# Mutating a nanobody against a TCTP domain protein

The target was a TCTP domain-containing protein from Sporadotrichida, a group of ciliates. Its binding site combined an exposed strand, the face of a helix and a loop carrying both hydrophobic and acidic side chains.

Target sequence: MRVYKDIISGDEMVSDSYPNVLLFEDACLEVKSRLISKNANDDYGIGSNDEEGDGTVDDNSVNVIDIVDSFNLQEITLSKAEWTAYIKTYLPKIKKHLESTGRADRIPVFQKGATALFKHLLEKFDEVQIFAGKGFDVEAGYAYCYYKEQTDAGPTFFYFHDGLREEKF

Starting nanobody (VHH): QVQLQESGGGLVQPGGSLRLSCAASGDISSIKRMGWYRQSPGKQRELVATISNTGIKMHVYSVKGRFTISRENAKNAWYLQMNSLKPEDTGVYYCHARGYDESDSWGQGTQVTVSS

Computed backbone of the complex, before any changes:
Amino acid sequence: MRVYKDIISGDEMVSDSYPNVLLFEDACLEVKSRLISKNANDDYGIGSNDEEGDGTVDDNSVNVIDIVDSFNLQEITLSKAEWTAYIKTYLPKIKKHLESTGRADRIPVFQKGATALFKHLLEKFDEVQIFAGKGFDVEAGYAYCYYKEQTDAGPTFFYFHDGLREEKF
Amino acid sequence: QVQLQESGGGLVQPGGSLRLSCAASGDISSIKRMGWYRQSPGKQRELVATISNTGIKMHVYSVKGRFTISRENAKNAWYLQMNSLKPEDTGVYYCHARGYDESDSWGQGTQVTVSS
Repeated sequence: MRVYKDIISGDEMVSDSYPNVLLFEDACLEVKSRLISKNANDDYGIGSNDEEGDGTVDDNSVNVIDIVDSFNLQEITLSKAEWTAYIKTYLPKIKKHLESTGRADRIPVFQKGATALFKHLLEKFDEVQIFAGKGFDVEAGYAYCYYKEQTDAGPTFFYFHDGLREEKF
Repeated sequence: QVQLQESGGGLVQPGGSLRLSCAASGDISSIKRMGWYRQSPGKQRELVATISNTGIKMHVYSVKGRFTISRENAKNAWYLQMNSLKPEDTGVYYCHARGYDESDSWGQGTQVTVSS
């Protein structure tokens, strides 16, 4: 299993245990998620509930996105203008990373693919949920998601792939 | 070392507004980013908003459209403008700073109470 860590913060953002594909000149990592049910009071089984039949002392189950839960991602909000300003500082950091790791020949392909992902997310911006890593580094990469289809098991996630590094688990 | 002091908390009616202020002193140049956290009764301290030393902001989704973090470099001060306050915003609000050395500095907290 490989874990994808943010190149700036080192936060774990996703793993290859989720169905995934590379898009936009490999500049986008697209990952499928699932909604899962999580019990807010999971640690207490009050045994008397069986006599009631329906459990009037209810578990307050909530649906959470499996990737968000597994990696402790935090949902954040930015305006379109704030996000655009962020991207103007974030993408150059990826370029510097490519240069410093001996991958300068990838930069033109990265810029083309990252621009395509940027335009895709901008077009969908009102539908997109945005998540920061658990360390809340505003200058690091984010996870982005929206439902491609309302019948999907969970939203589809998008990452700037060149802003992630793989580590073998 | 960095010292942080909050002000501006208080009692306000639902729908009201408050402006929290944080004054920083000491080694200001060591600050990488600043945030506001809050702790509601019976809950853990949680992020509300953060801003980097380059001005990049983010807010948690639960305060979308209501809260705005800002920074005033000339005064070494940061603010949280809180509008359209709800009872669930009640709690102790802490100013936070993260250094380049990954150290954390916290204020003592200021109480915000939203009640009819």

Residues are numbered sequentially along each chain, not by an antibody scheme. All structures and outcomes here were computed rather than measured, so they are plausible predictions that remain untested.

At the start, binder H59 and Y61 formed backbone hydrogen bonds with target strand residues T77 and E75. Binder I56 lay against the helix, and M58 nestled among target I76, A132, F136 and V138. At the loop, binder K32 made a salt bridge with target D137. Each round mutated the best design so far, called the template.

## Round 1: R33→L

R33→L, in CDR1, was predicted to improve binding. Arginine had rested against target D137 without forming a salt bridge, and leucine kept that contact. The charge may have been costly to bury without a proper partner. L33 entered the template.

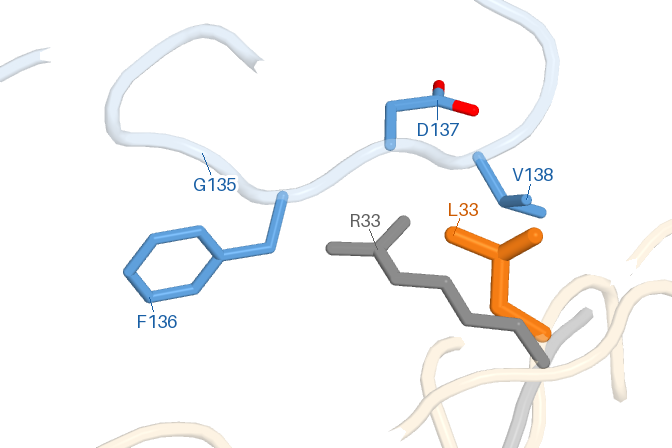
R33→L, with the old side chain in gray, the new one in orange and target G135, F136, D137 and V138 in blue. Only one of the repeated predictions is pictured each time, with dashes for its possible hydrogen bonds; the description keeps to bonds found in a majority of the models.

## Round 2: S52→D

S52→D, in CDR2, was expected to reduce affinity. Serine had hydrogen-bonded to target E139, whereas aspartate found no lasting contact, perhaps because the acids repelled each other. The binder shifted, its K32 switching from target D137 to E139 while its R98 paired with D137. The template kept serine.

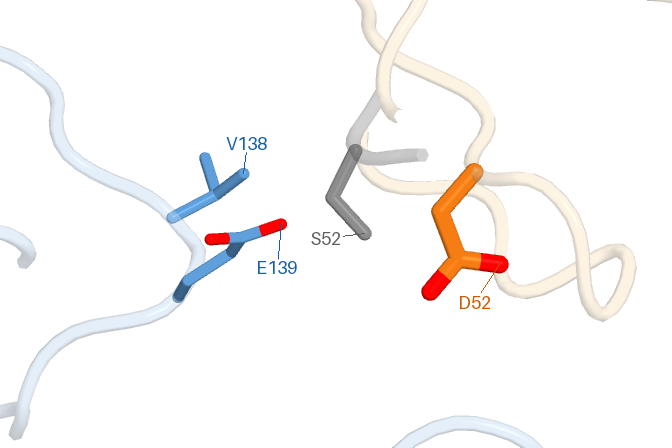
S52→D beside target V138 and E139.

## Round 3: S52→R

The opposite charge, S52→R, brought a large predicted loss. Arginine touched target E139 but also approached the positive charge of target K93. The binder shifted again, and its M58 lost contact with target I76 and A132. With both charges rejected, position 52 seemed to suit something small and neutral.

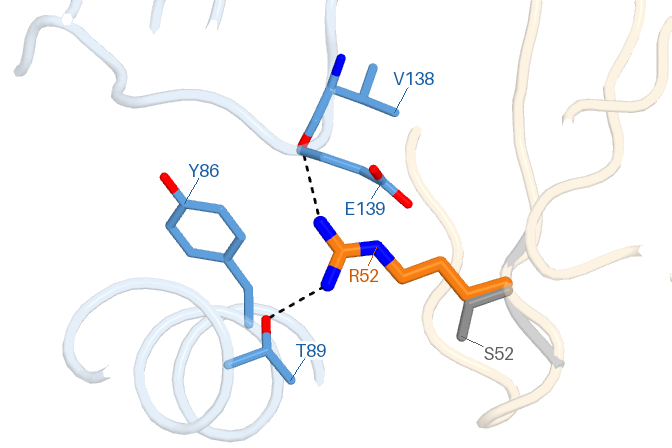
S52→R near target Y86, T89, V138 and E139, with the old binder laid onto the new pose.

## Round 4: T54→V

T54→V, in CDR2, was predicted to impair binding severely. Valine replaced the hydroxyl that had hydrogen-bonded to target E139 with a methyl group. The binder could no longer be placed reliably, so it was unclear whether the missing hydroxyl or the added hydrophobic group was responsible. T54 stayed.

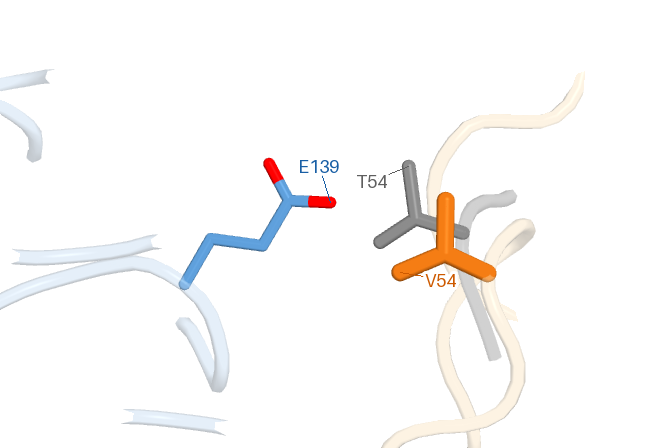
T54→V beside target E139.

## Round 5: I56→G

I56→G, also in CDR2, gave a predicted loss. Isoleucine had covered target A85, Y86 and T89 on the helix and V138 on the loop, while glycine only grazed V138. Removing the side chain probably left this largely hydrophobic patch unfilled, and the mutation was dropped.

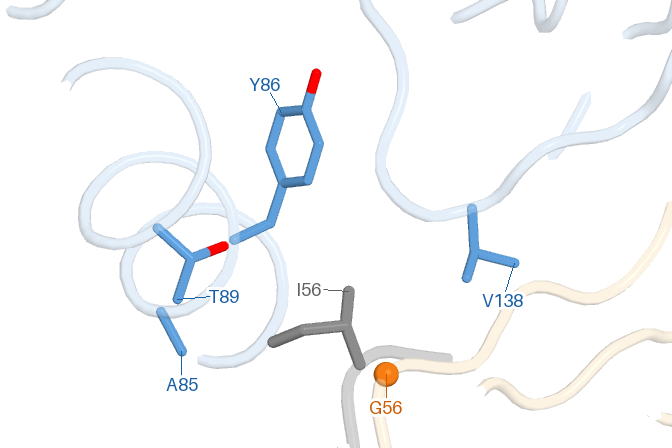
I56→G among target A85, Y86, T89 and V138.

## Round 6: R98→V

In CDR3, R98→V was expected to reduce affinity sharply. Arginine had donated a hydrogen bond to the backbone of target G135. Valine, short and nonpolar, made no stable contact, suggesting that reach and a donor group mattered here. The template retained R98.

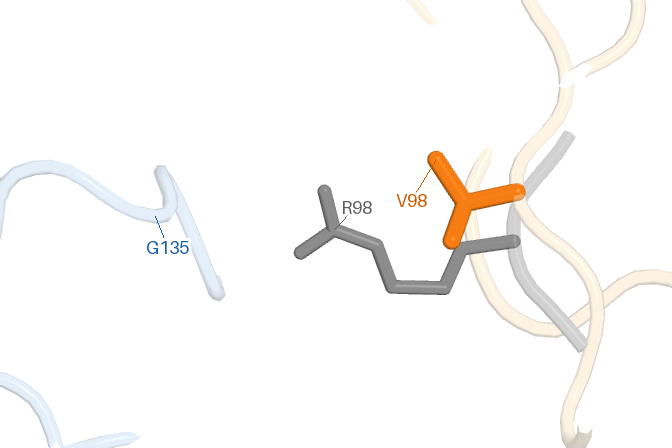
R98→V near target G135.

## Round 7: H59→Q

H59→Q, in CDR2, produced a large predicted loss and was discarded. Histidine had paired backbone to backbone with target T77, and the mutant had no dependable binding geometry. Glutamine has the same backbone groups, so that contact did not explain the result.

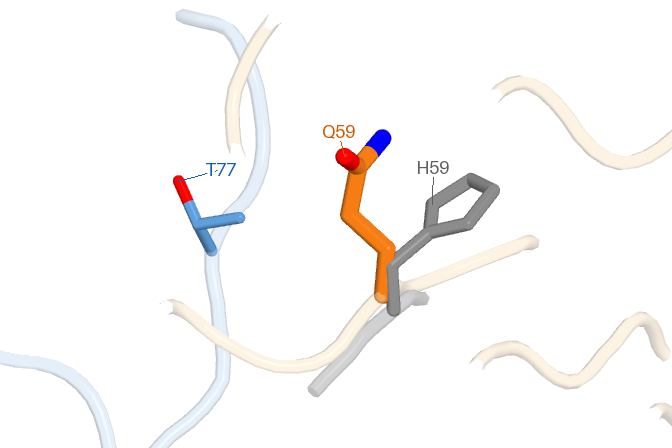
H59→Q beside target T77.

## Round 8: I56→W and H59→Q

Together, I56→W and H59→Q were predicted to impair binding greatly. These positions had met the target's helix and strand, but the double mutant's placement was uncertain. H59→Q alone had already had this effect, so little could be learned about tryptophan. Neither was kept.

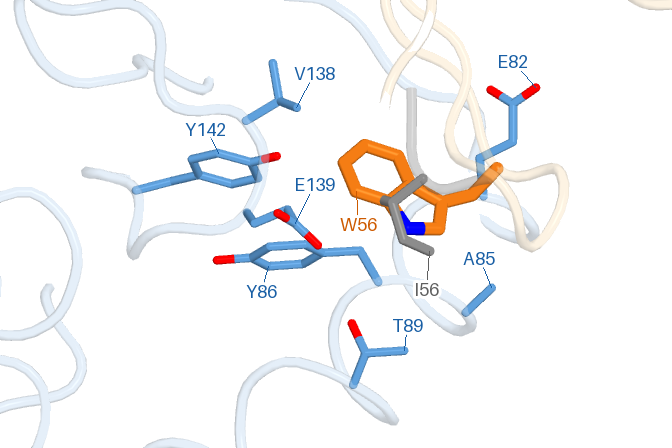
I56→W with nearby target residues, including A85, Y86, T89 and V138.

## Round 9: I56→L

I56→L was expected to enhance affinity. Leucine kept the contacts with target Y86, T89 and V138 and gave up A85. It matches isoleucine in size but branches farther from the backbone, which may have fitted better between helix and loop. L56 joined L33 in the template.

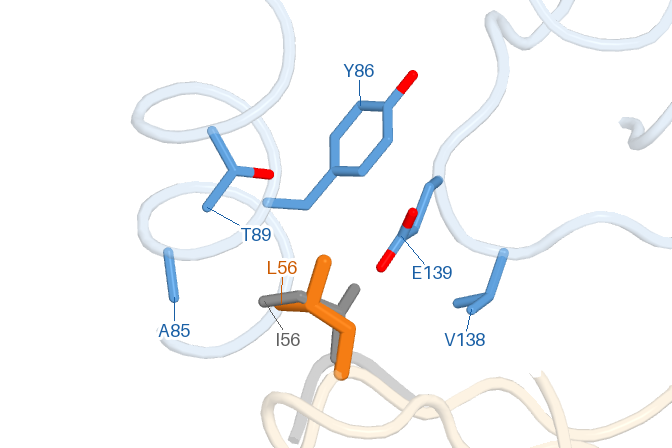
I56→L among target A85, Y86, T89, V138 and E139.

## Round 10: T54→S

T54→S left predicted binding about the same. In this template, threonine only brushed target E139. Serine formed a hydrogen bond with it to no evident benefit, possibly because water competes well for such bonds. The template was unchanged.

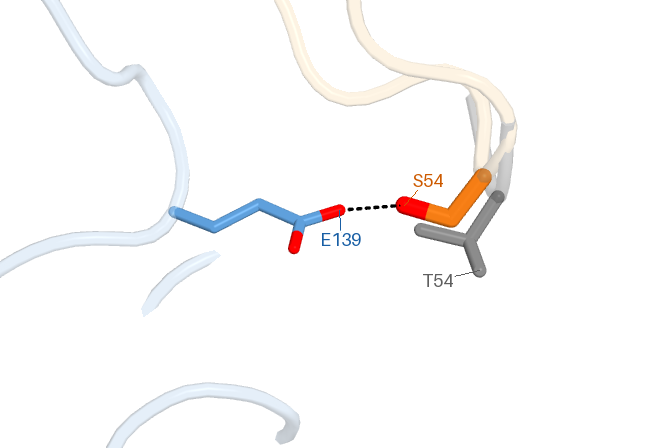
T54→S beside target E139.

## Round 11: L33→G and L56→F

Combining L33→G with L56→F led to a large predicted loss. Glycine gave up the contact with target D137, while phenylalanine lay along target A85, Y86 and T89 but left V138. Binder T54 gained a hydrogen bond to target E139, but binder R98 lost its bond to G135, and binder M58 parted from Y142. The blame could not be assigned to either mutation, and both were dropped.

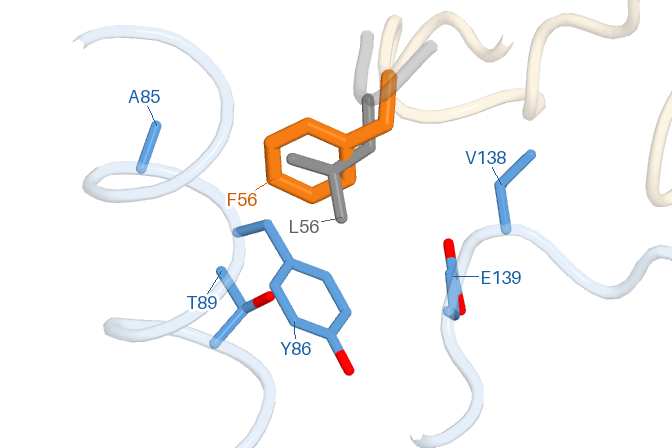
L56→F among target A85, Y86, T89, V138 and E139.

## Round 12: T54→A

T54→A was expected to leave affinity essentially unchanged, and was not adopted. The faint contact with target E139 disappeared, while binder K57 came to rest against target E82. The hydroxyl therefore looked dispensable in this template. Valine's earlier result may have reflected its hydrophobic bulk, though it was tested before L56 arrived.

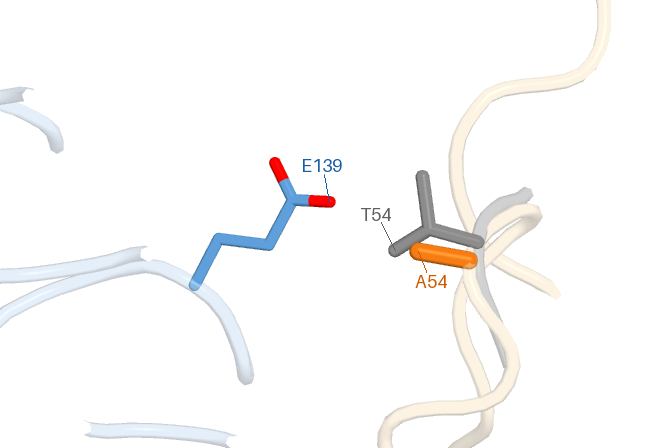
T54→A near target E139.

## Round 13: L56→R

L56→R was predicted to impair binding heavily. Leucine had sat against target Y86, T89 and V138, whereas arginine yielded no trustworthy arrangement of the complex. A long, charged side chain was probably a poor match for that patch. L56 remained.

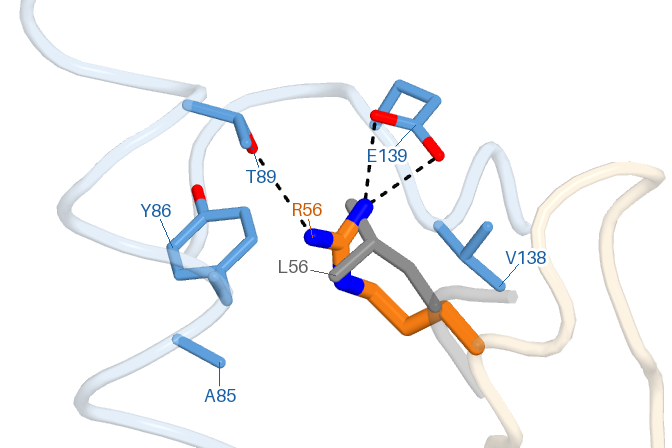
L56→R among target A85, Y86, T89, V138 and E139.

## Round 14: T50→S and R98→Y

T50→S in CDR2, paired with R98→Y, was expected to reduce affinity greatly. Serine skimmed target F136 and V138 much as threonine had. Tyrosine lost arginine's hydrogen bond to target G135, and binder M58 lost touch with target Y142. The resemblance to R98→V made position 98 the likelier cause, although neither mutation was tested alone. The template stood.

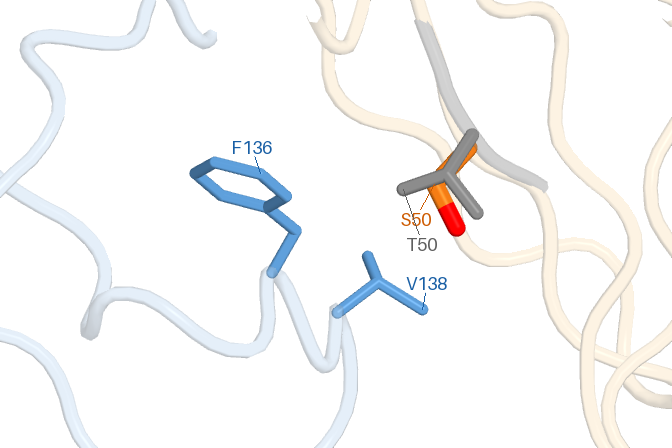
T50→S beside target F136 and V138.

## Round 15: L33→Q and S52→G

L33→Q with S52→G delivered a predicted gain. Where leucine had simply leaned on target D137, glutamine hydrogen-bonded to the backbone of target F136 and V138. Glycine traded serine's contact with target E139 for a light touch on V138. It may have made room for the loop to meet glutamine, but their contributions were not separated. Both entered the template.

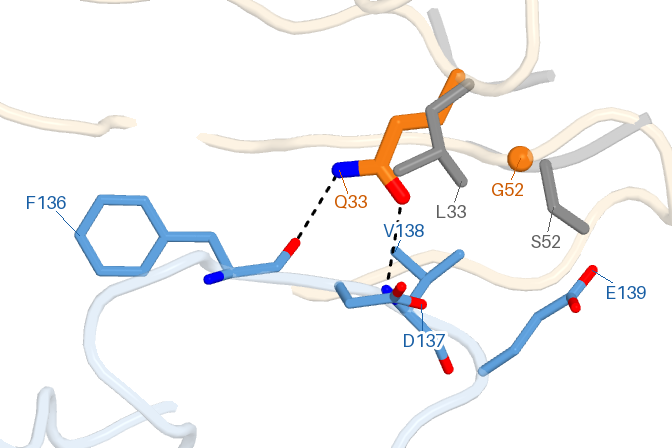
L33→Q and S52→G beside target F136, D137, V138 and E139.

## Round 16: G52→D and L56→F

G52→D with L56→F was predicted to impair binding strongly. Aspartate contacted target V138 but sat near the like charge of E139. Phenylalanine exchanged target T89 for L78, and binder T50 lost its contact with V138. Repulsion would fit round 2, though the larger ring may also have contributed. Neither mutation was retained.

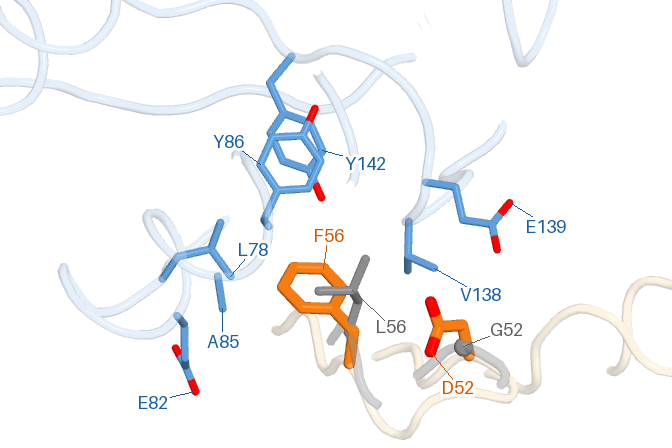
G52→D and L56→F with target residues including L78, Y86, V138 and E139.

## Round 17: Q33→K

Q33→K resulted in a large predicted loss. Lysine kept the hydrogen bond to the backbone of target F136 but not V138. Binder K32 also lost its salt bridge to target D137, and binder R98 its bond to G135. Glutamine's amide can both donate and accept hydrogen bonds, while lysine only donates, which may explain the difference. Q33 stayed.

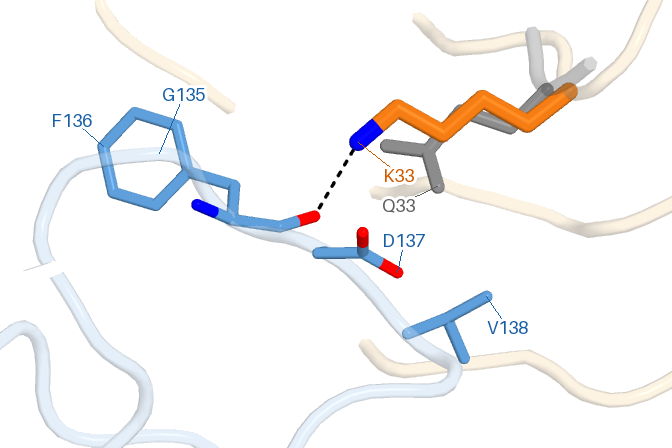
Q33→K beside target G135, F136, D137 and V138.

## The final design: R33→Q, S52→G and I56→L

The best design came from round 15 and was predicted to bind far better than the starting nanobody, with a confidently modelled interface.

Final sequence: QVQLQESGGGLVQPGGSLRLSCAASGDISSIKQMGWYRQSPGKQRELVATIGNTGLKMHVYSVKGRFTISRENAKNAWYLQMNSLKPEDTGVYYCHARGYDESDSWGQGTQVTVSS

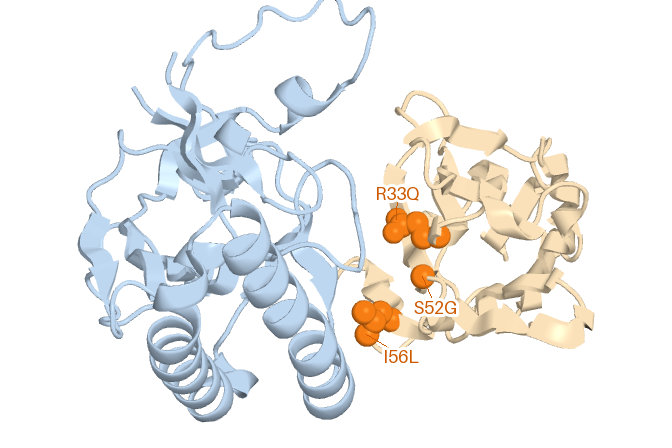
The final complex, with the target in pale blue, the binder in pale orange and the side chains changed from the start as orange spheres.

## What this target wants

At the target's loop, the predictions favored hydrogen bonds to the backbone: from binder Q33 to F136 and V138, and from binder R98 to G135. Binder K32 supplied the salt bridge to target D137. Position 52 did best small and neutral, with glycine favored alongside Q33, while position 54 tolerated threonine, serine or alanine.

Between helix and loop, they favored a medium aliphatic side chain at binder position 56, especially leucine. Binder M58 sat in a hydrophobic cluster, binder Y37 and L47 met target F136, and binder H59 and Y61 paired with the target strand. Of these supporting residues only H59 was mutated, and histidine was preferred to glutamine.

The predictions argued against charge at binder positions 52 and 56, glycine at 56, valine at 54 and replacing R98. Aromatics at 56 appeared only in double mutants, all predicted losses. Despite the loop's acidity, positive charge at binder position 33 was also disfavored, and the best design met that backbone with a neutral amide.